Side-chain replacements in a minibinder against a Bacillota metal-sensing repressor

The starting design is an 80-residue helical minibinder aimed at a metal-sensing transcriptional repressor from Bacillota, and the modelling cannot say with confidence how it sits on that target. Every structure and every effect on binding described here comes from computation, not from experiment.

Target sequence: MKKYDKKMKNRLKRATGQLTGILKMMESGEECIDVVTQLTAVRSSLDSLIGLIVAENLKELLLDKEVTDKEEKLEQAIKLIIKK

Starting binder sequence: SKTDELMRILDEAEAALKAGDNPESARKILRVFAGLLPSEGLQEPMEEFIDVAPKDAKDLQLVINALRRILKERKAAEDQ

This is the structural model for those sequences.
Amino acid sequence: MKKYDKKMKNRLKRATGQLTGILKMMESGEECIDVVTQLTAVRSSLDSLIGLIVAENLKELLLDKEVTDKEEKLEQAIKLIIKK
Amino acid sequence: SKTDELMRILDEAEAALKAGDNPESARKILRVFAGLLPSEGLQEPMEEFIDVAPKDAKDLQLVINALRRILKERKAAEDQ
């Protein structure tokens, strides 16, 4: 079973820091548009991270000679994104 | 419908795969398919996956088969 790599974890850590910064903006009374703009950027980066995690799982499924029923496992992995 | 449109593109990719000695025509069509996915967060990762991970026609066929099953299930839900 694959594990999350350091690049994926660092992207999540960056998003966490961005959210902390946004909370500080809210606490200091920054304008709504500025706060929403930053939240939108974080949401976009998390969507990209989700896609990256799934894509890496798909790569591992294709490369693993011991996995049977690859077609079904590929289907299940892709559904996590398309059907949510 | 959008689902029918996506299924047609998969059919084109499979036809290109079976007609040619070079699977790269099918890969390019699948890359177009990935760019039409409804989630913006999925498009780039799927394009990169399609470009990099399937090594040969067998791998590309597995990807096509998986995608077709997902679209068939979605189509069945739409018809209810």
């Amino acid at each position: 079973m694959k594990k999350y790599d350091k690049k994926m974890k660092n992207r999540l850590k960056r998003a966490t820091g961005q959210l902390t910064g946004i909370l500080k903006m809210m606490e200091s009374g920054e304008e709504c548009i500025d706060v929403v703009t930053q939240l939108t950027a974080v949401r976009s980066s998390l969507d990209s991270l989700i896609g990256l995690i799934v894509a890496e799982n798909l790569k591992e499924l294709l490369l693993d000679k011991e996995v049977t029923d690859k077609e079904e496992k590929l289907e299940q992995a892709i559904k996590l994104i398309i059907k949510k | 419908s959008k689902t029918d449109e996506l299924m047609r593109i998969l059919d084109e990719a499979e036809a290109a795969l079976k007609a040619g000695d070079n699977p790269e025509s099918a890969r390019k069509i699948l890359r177009v398919f990935a760019g039409l996915l409804p989630s913006e967060g999925l498009q780039e990762p799927m394009e990169e996956f399609i470009d990099v991970a399937p090594k040969d026609a067998k791998d590309l066929q597995l990807v096509i088969n998986a995608l077709r099953r997902i679209l068939k299930e979605r189509k069945a839900a739409e018809d209810q």

Each variant is made from, and compared with, the best design up to that point, which I call the baseline.

Were the binder to take on F49G, in helix 3, the predicted result would be a loss of binding. Neither version has a reliable placement, so contacts cannot explain it. Glycine removes a large hydrophobic side chain and tends to destabilize helices, and either could matter. F49 stays.

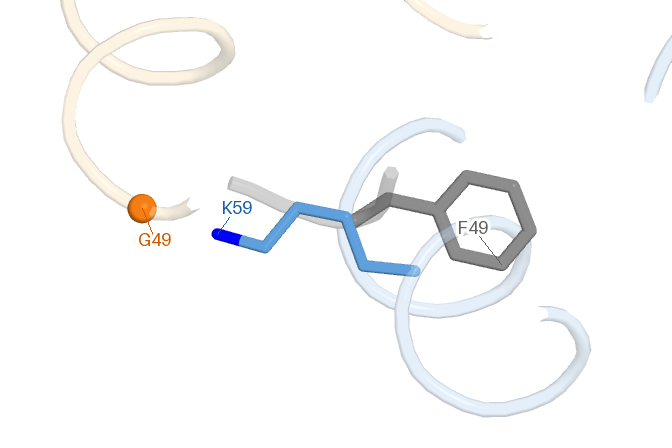
F49G near target K59, with the old binder laid onto the new pose; in the close-ups the old side chain is gray, the new one orange and target residues blue. Dashes in these pictures mark polar contacts in a single prediction; the text follows the consensus of the predictions, so the two can differ.

With R69K, in helix 4, predicted affinity holds at about the baseline level. The replacement keeps a long, positively charged side chain, and the binder's position remains uncertain. The starting design is still the baseline.

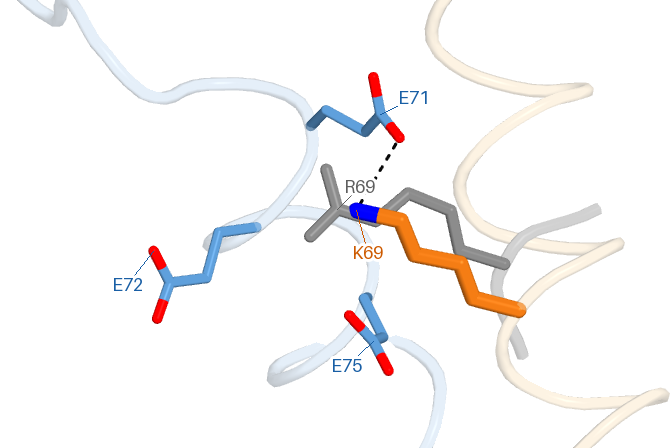
R69K with target E71, E72 and E75.

Next is L42Y, in helix 3, and the result is a tighter predicted binder. The design now settles into a defined pose, with Y42 lying against target D47, I50, G51 and I81 and hydrogen bonding to D47. Target G51 has no side chain, so it plausibly leaves a shallow hollow that a ring covers better than leucine does. L42Y is carried forward.

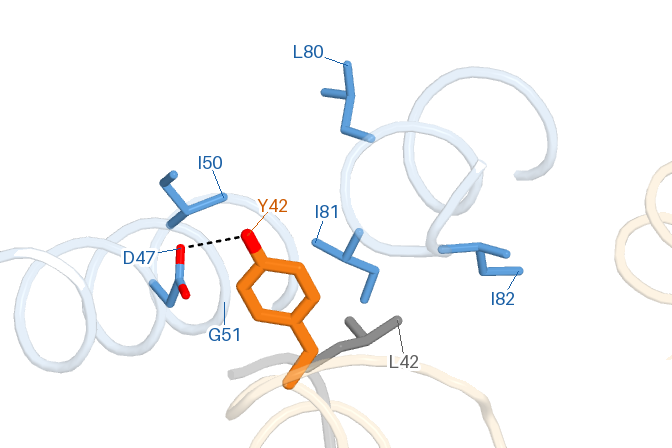
L42Y among target D47, I50, G51 and I81.

Giving this baseline F49Y would be expected to weaken binding. Binder F49 rests on target L58, K59 and L62, where two leucines and the carbon stem of a lysine offer a greasy surface. Tyrosine keeps those partners and adds target A55. Elsewhere, binder P45 gains target L52, while binder R69 stops packing against target E71. The contacts give no clear cause, though partly burying a hydroxyl without a partner could be costly. The variant is dropped.

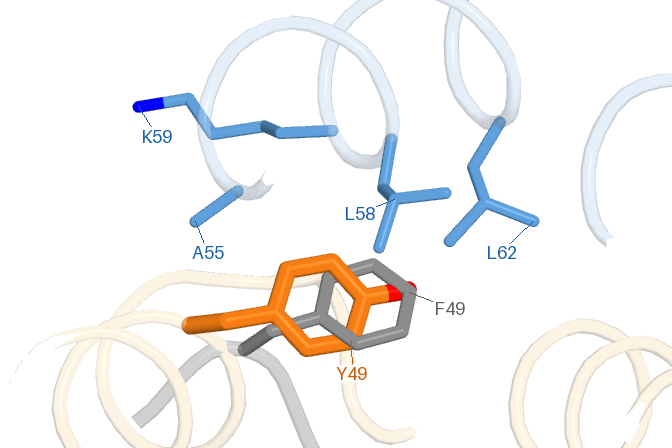
F49Y beside target A55, L58, K59 and L62.

For Y42F, modelled affinity is essentially retained. Phenylalanine gives up the hydrogen bond and the packing with target D47 and I50, keeps target G51 and I81, and picks up target V54. This suggests that the aromatic ring matters more here than the hydroxyl. The baseline keeps Y42.

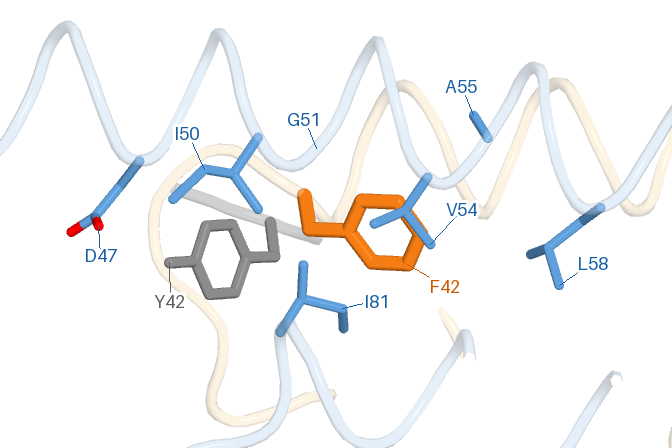
Y42F with target D47, I50, G51, V54 and I81.

The combination P38W/Y42M/F49Y yields a far looser predicted binder, one that can no longer be placed reliably. In the baseline, the binder's loop residue P38 shares a backbone hydrogen bond with target K83, while Y42 and F49 each cover a patch of target helix. All three sites change at once. F49Y is already unfavorable alone, but the further damage cannot be divided among the replacements, and none is kept.

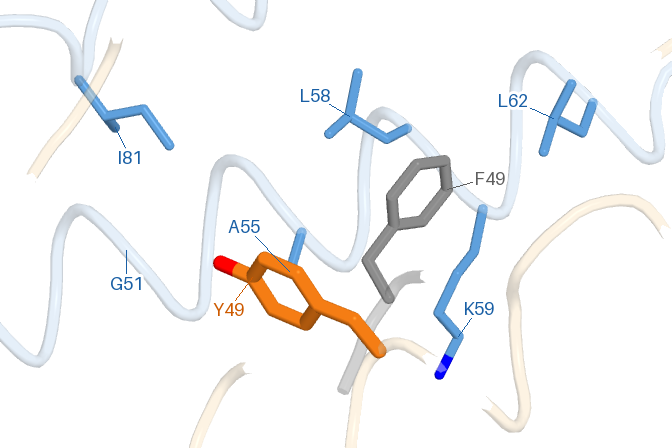
F49Y in the triple variant, laid onto the earlier design's pose, with target residues including A55, L58, K59 and L62.

If the binder takes on E47K, in helix 3, the prediction is an improvement in binding. Neither side chain touches the target consistently, so the effect looks indirect. Binder S39 now packs against and hydrogen bonds to target D47, binder P45 meets target L52, and binder E40 no longer sits close to the like charge of target D47. In exchange, binder D59 leaves target L62, and binder R74 loses a hydrogen bond to the backbone of target K83. A less negative helix may sit more comfortably near the target's aspartate. E47K joins the baseline.

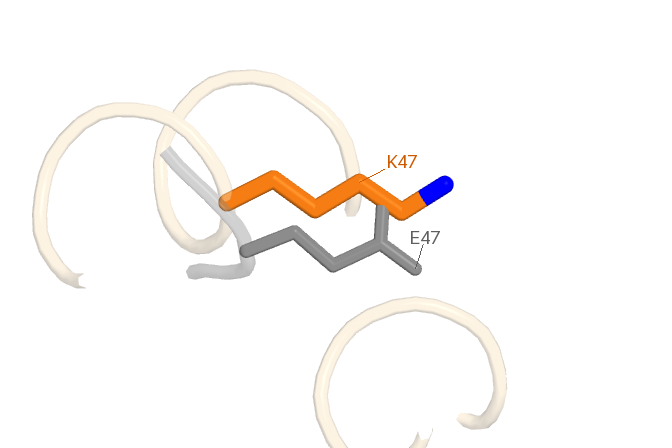
E47K on the binder, with no target residue near enough to draw.

With F49R, computed affinity falls far below the baseline. Arginine abandons target L58, K59 and L62, touching target A55 and forming a salt bridge with target E56 instead. Binder A53 and P54 also come off target K59 and L62. New packing around target I78, I81 and I82 does not rescue the variant. My reading is that a salt bridge is a poor trade for covering the leucine patch, and F49 remains.

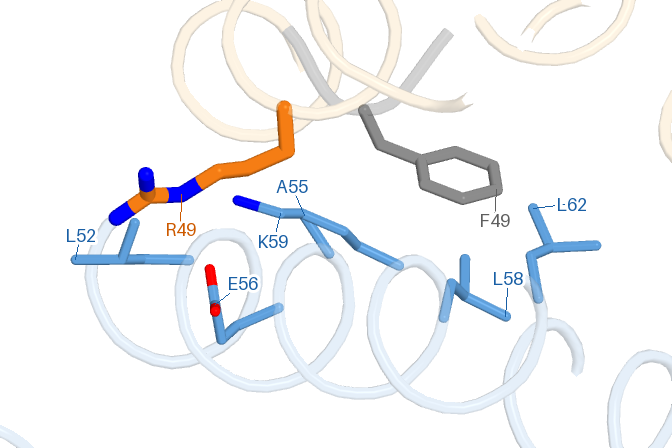
F49R with target A55, E56, L58, K59 and L62.

Now take P38G/Y42L/P45G, which is modelled as a much looser binder. Binder Y42, by this point packing against target D47, I50 and I81 without its hydrogen bond, becomes a leucine that retains only I81. Binder P45, in helix 3, lies on target G51 and L52, whereas glycine just grazes G51 and A55. Binder position 38 makes little contact either way. Lost packing and a floppier backbone are both reasonable suspects, but this variant does not separate them. It is discarded.

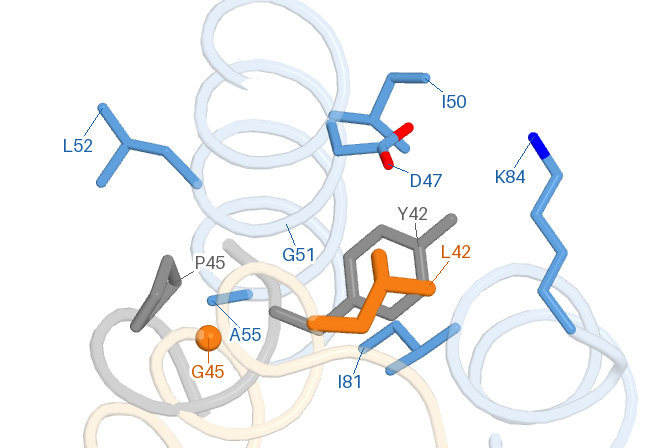
Y42L and P45G with target D47, I50, G51, L52, A55 and I81.

Introducing P23L/R31K/P45H would be expected to improve binding. Binder positions 23 and 31, in helix 2, have no lasting target contact before or after. H45 keeps proline's packing with target G51 and L52 and also reaches target S48, hydrogen bonding to both its side chain and its backbone. Binder D59 returns to target L62. Histidine's flat, polar ring seems well suited to this mixed surface, although it is not tested alone and the other replacements could act through the fold. All three are carried forward.

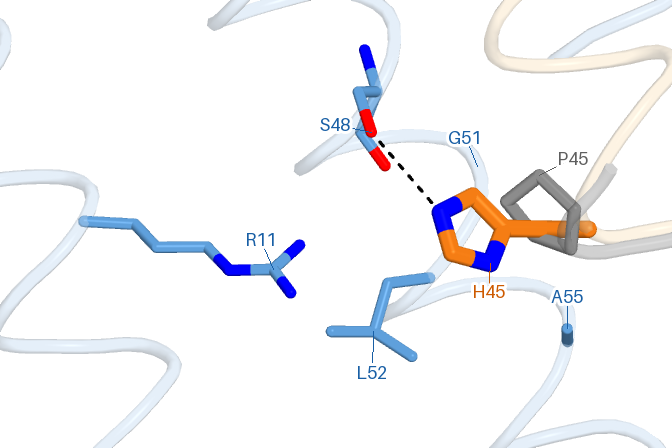
P45H with target R11, S48, G51, L52 and A55.

For D59E, in helix 4, predicted affinity is about unchanged. Both acids lean on target L62, so the extra methylene finds no new partner. Binder R69 loses its salt bridge to target E71 at no evident net cost. The baseline retains D59.

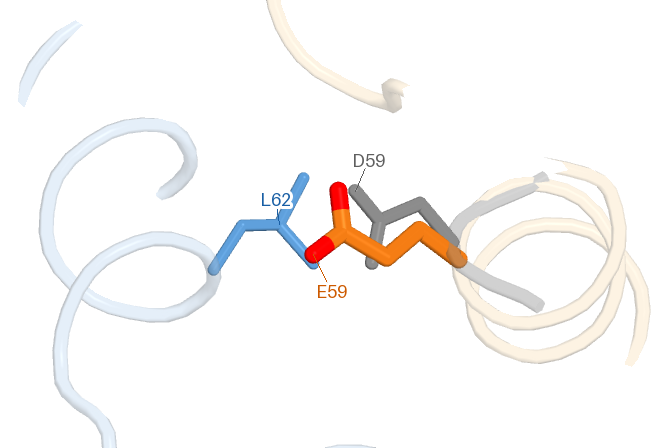
D59E next to target L62.

The variant E12Q/D56S/K58A is predicted to bind about as tightly as the baseline. These binder positions lie in helix 1, a loop and helix 4, respectively, and none engages the target steadily in either form. Binder D59 slips off target L62, which suggests that this contact is a minor one. The replacements are not adopted.

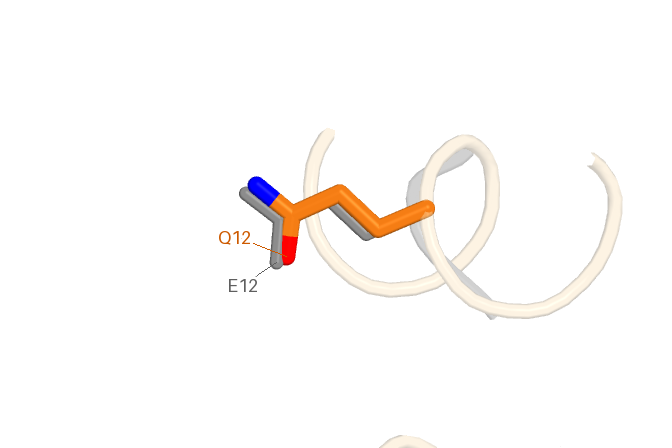
E12Q on the binder, with no target residue within drawing range.

Were G41R/H45Y/F49Y introduced, all in helix 3, the computed result would be a large loss of binding. Binder G41 only brushes target D47, S48 and G51, while arginine packs against S48. Y45 keeps a hydrogen bond to target S48 and contact with target G51, but loses histidine's backbone hydrogen bond and its packing with target S48 and L52. Y49 keeps phenylalanine's partners. Nearby, binder S39 separates from target D47, and binder L36 engages target I82 and K83. Crowding around target S48 may shift the binder, adding to the penalty seen earlier for F49Y. The baseline stands.

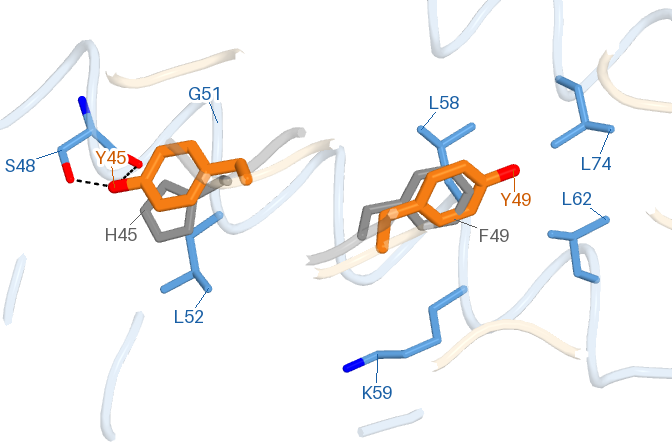
H45Y and F49Y with target S48, G51, L52, L58, K59 and L62.

With N22S, expected affinity stays about where it was. One small polar residue replaces another at a binder loop position with no persistent target contact, and the interface shows no change. N22 is left in place.

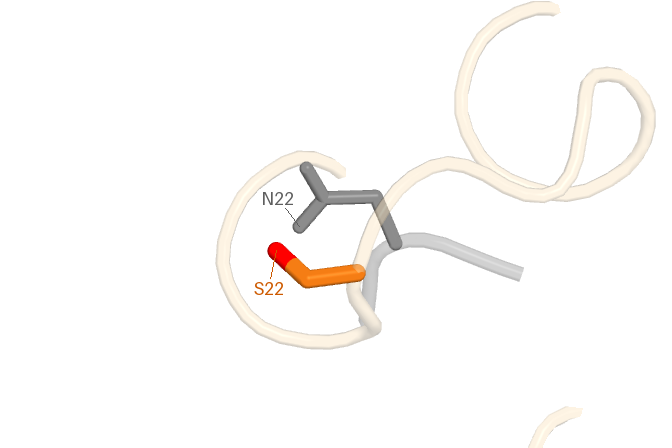
N22S on the binder, with no target residue close enough to appear.

Consider A66N, in helix 4, which gives a far looser predicted binder. Binder A66 nestles against target L74 and E75. Asparagine keeps both, adds target E71 and even hydrogen bonds to the backbone of E75. Along the same helix, however, binder N65 loses its packing with target E71, binder L67 with target I78, and binder D59 with target L62, although the binder's own L62 gains target E71. The likely explanation is that a larger, polar side chain disturbs a close fit between helices. A66 is kept.

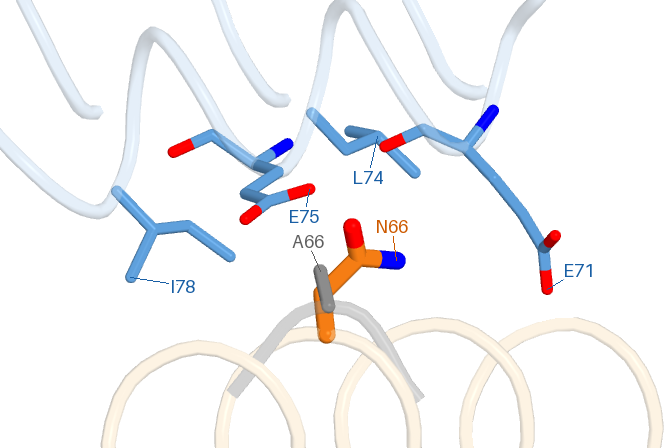
A66N against target E71, L74, E75 and I78.

Making the replacement A53S, in the loop after helix 3, would reduce predicted binding. Alanine packs against target K59, whereas serine hardly reaches it, and the neighboring binder P54 loses target L62. Farther away, binder S39 stops packing with target D47, binder F33 moves from target I82 to I78, and binder L36 picks up target I82 and K83. A methyl group probably suits the lysine's carbon stem better than a hydroxyl does. A53 stays.

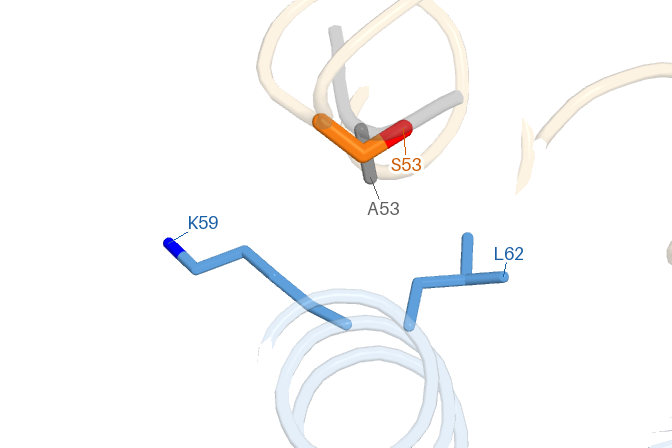
A53S near target K59 and L62.

The best design overall is the starting binder with P23L/R31K/L42Y/P45H/E47K. It has a confidently modelled interface and is predicted to bind far better than the start.

Final binder sequence: SKTDELMRILDEAEAALKAGDNLESARKILKVFAGLLPSEGYQEHMKEFIDVAPKDAKDLQLVINALRRILKERKAAEDQ

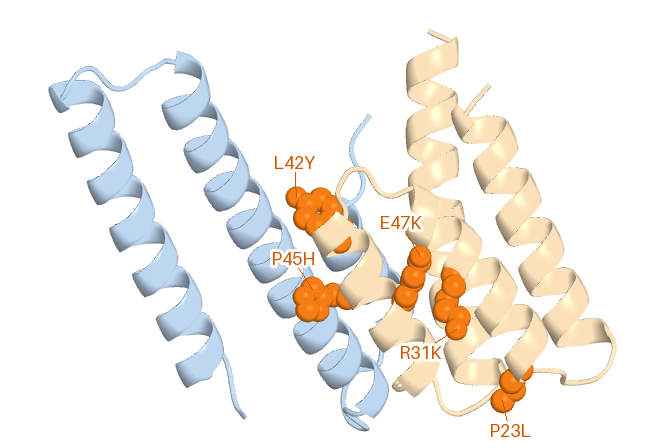
The whole final complex, with the target pale blue, the binder pale orange and side chains that differ from the start as orange spheres.

Against this target, the predictions favor a row of rings along binder helix 3. Position 42 does best with an aromatic near target G51 and I81, and tyrosine and phenylalanine serve about equally. Position 45 carries histidine, which bonds to target S48 while covering G51 and L52, though its benefit is seen only in combination. Position 49 prefers phenylalanine on target L58, K59 and L62 over glycine, tyrosine or arginine. Away from the contact face, lysine is favored over glutamate at binder position 47.

Helix 4 supplies much of the remaining interface. Binder A66 fits closely against target L74 and E75, binder L67 and I70 cover target I78, and binder R69 and E73 form salt bridges, the first with target E71 and E75 and the second with target K79. From helix 2 and the following loop, binder F33 and L37 meet target I82, and binder S39 bonds to target D47. Most of these positions are never varied, so their importance is inferred from the pose.

The predictions favor keeping alanine at binder positions 53 and 66 and avoiding larger polar side chains there. They also argue against giving up the ring at 42 or adding polarity at 49, since a new hydrogen bond or salt bridge appears to be worth little on this surface when it costs snug hydrophobic packing.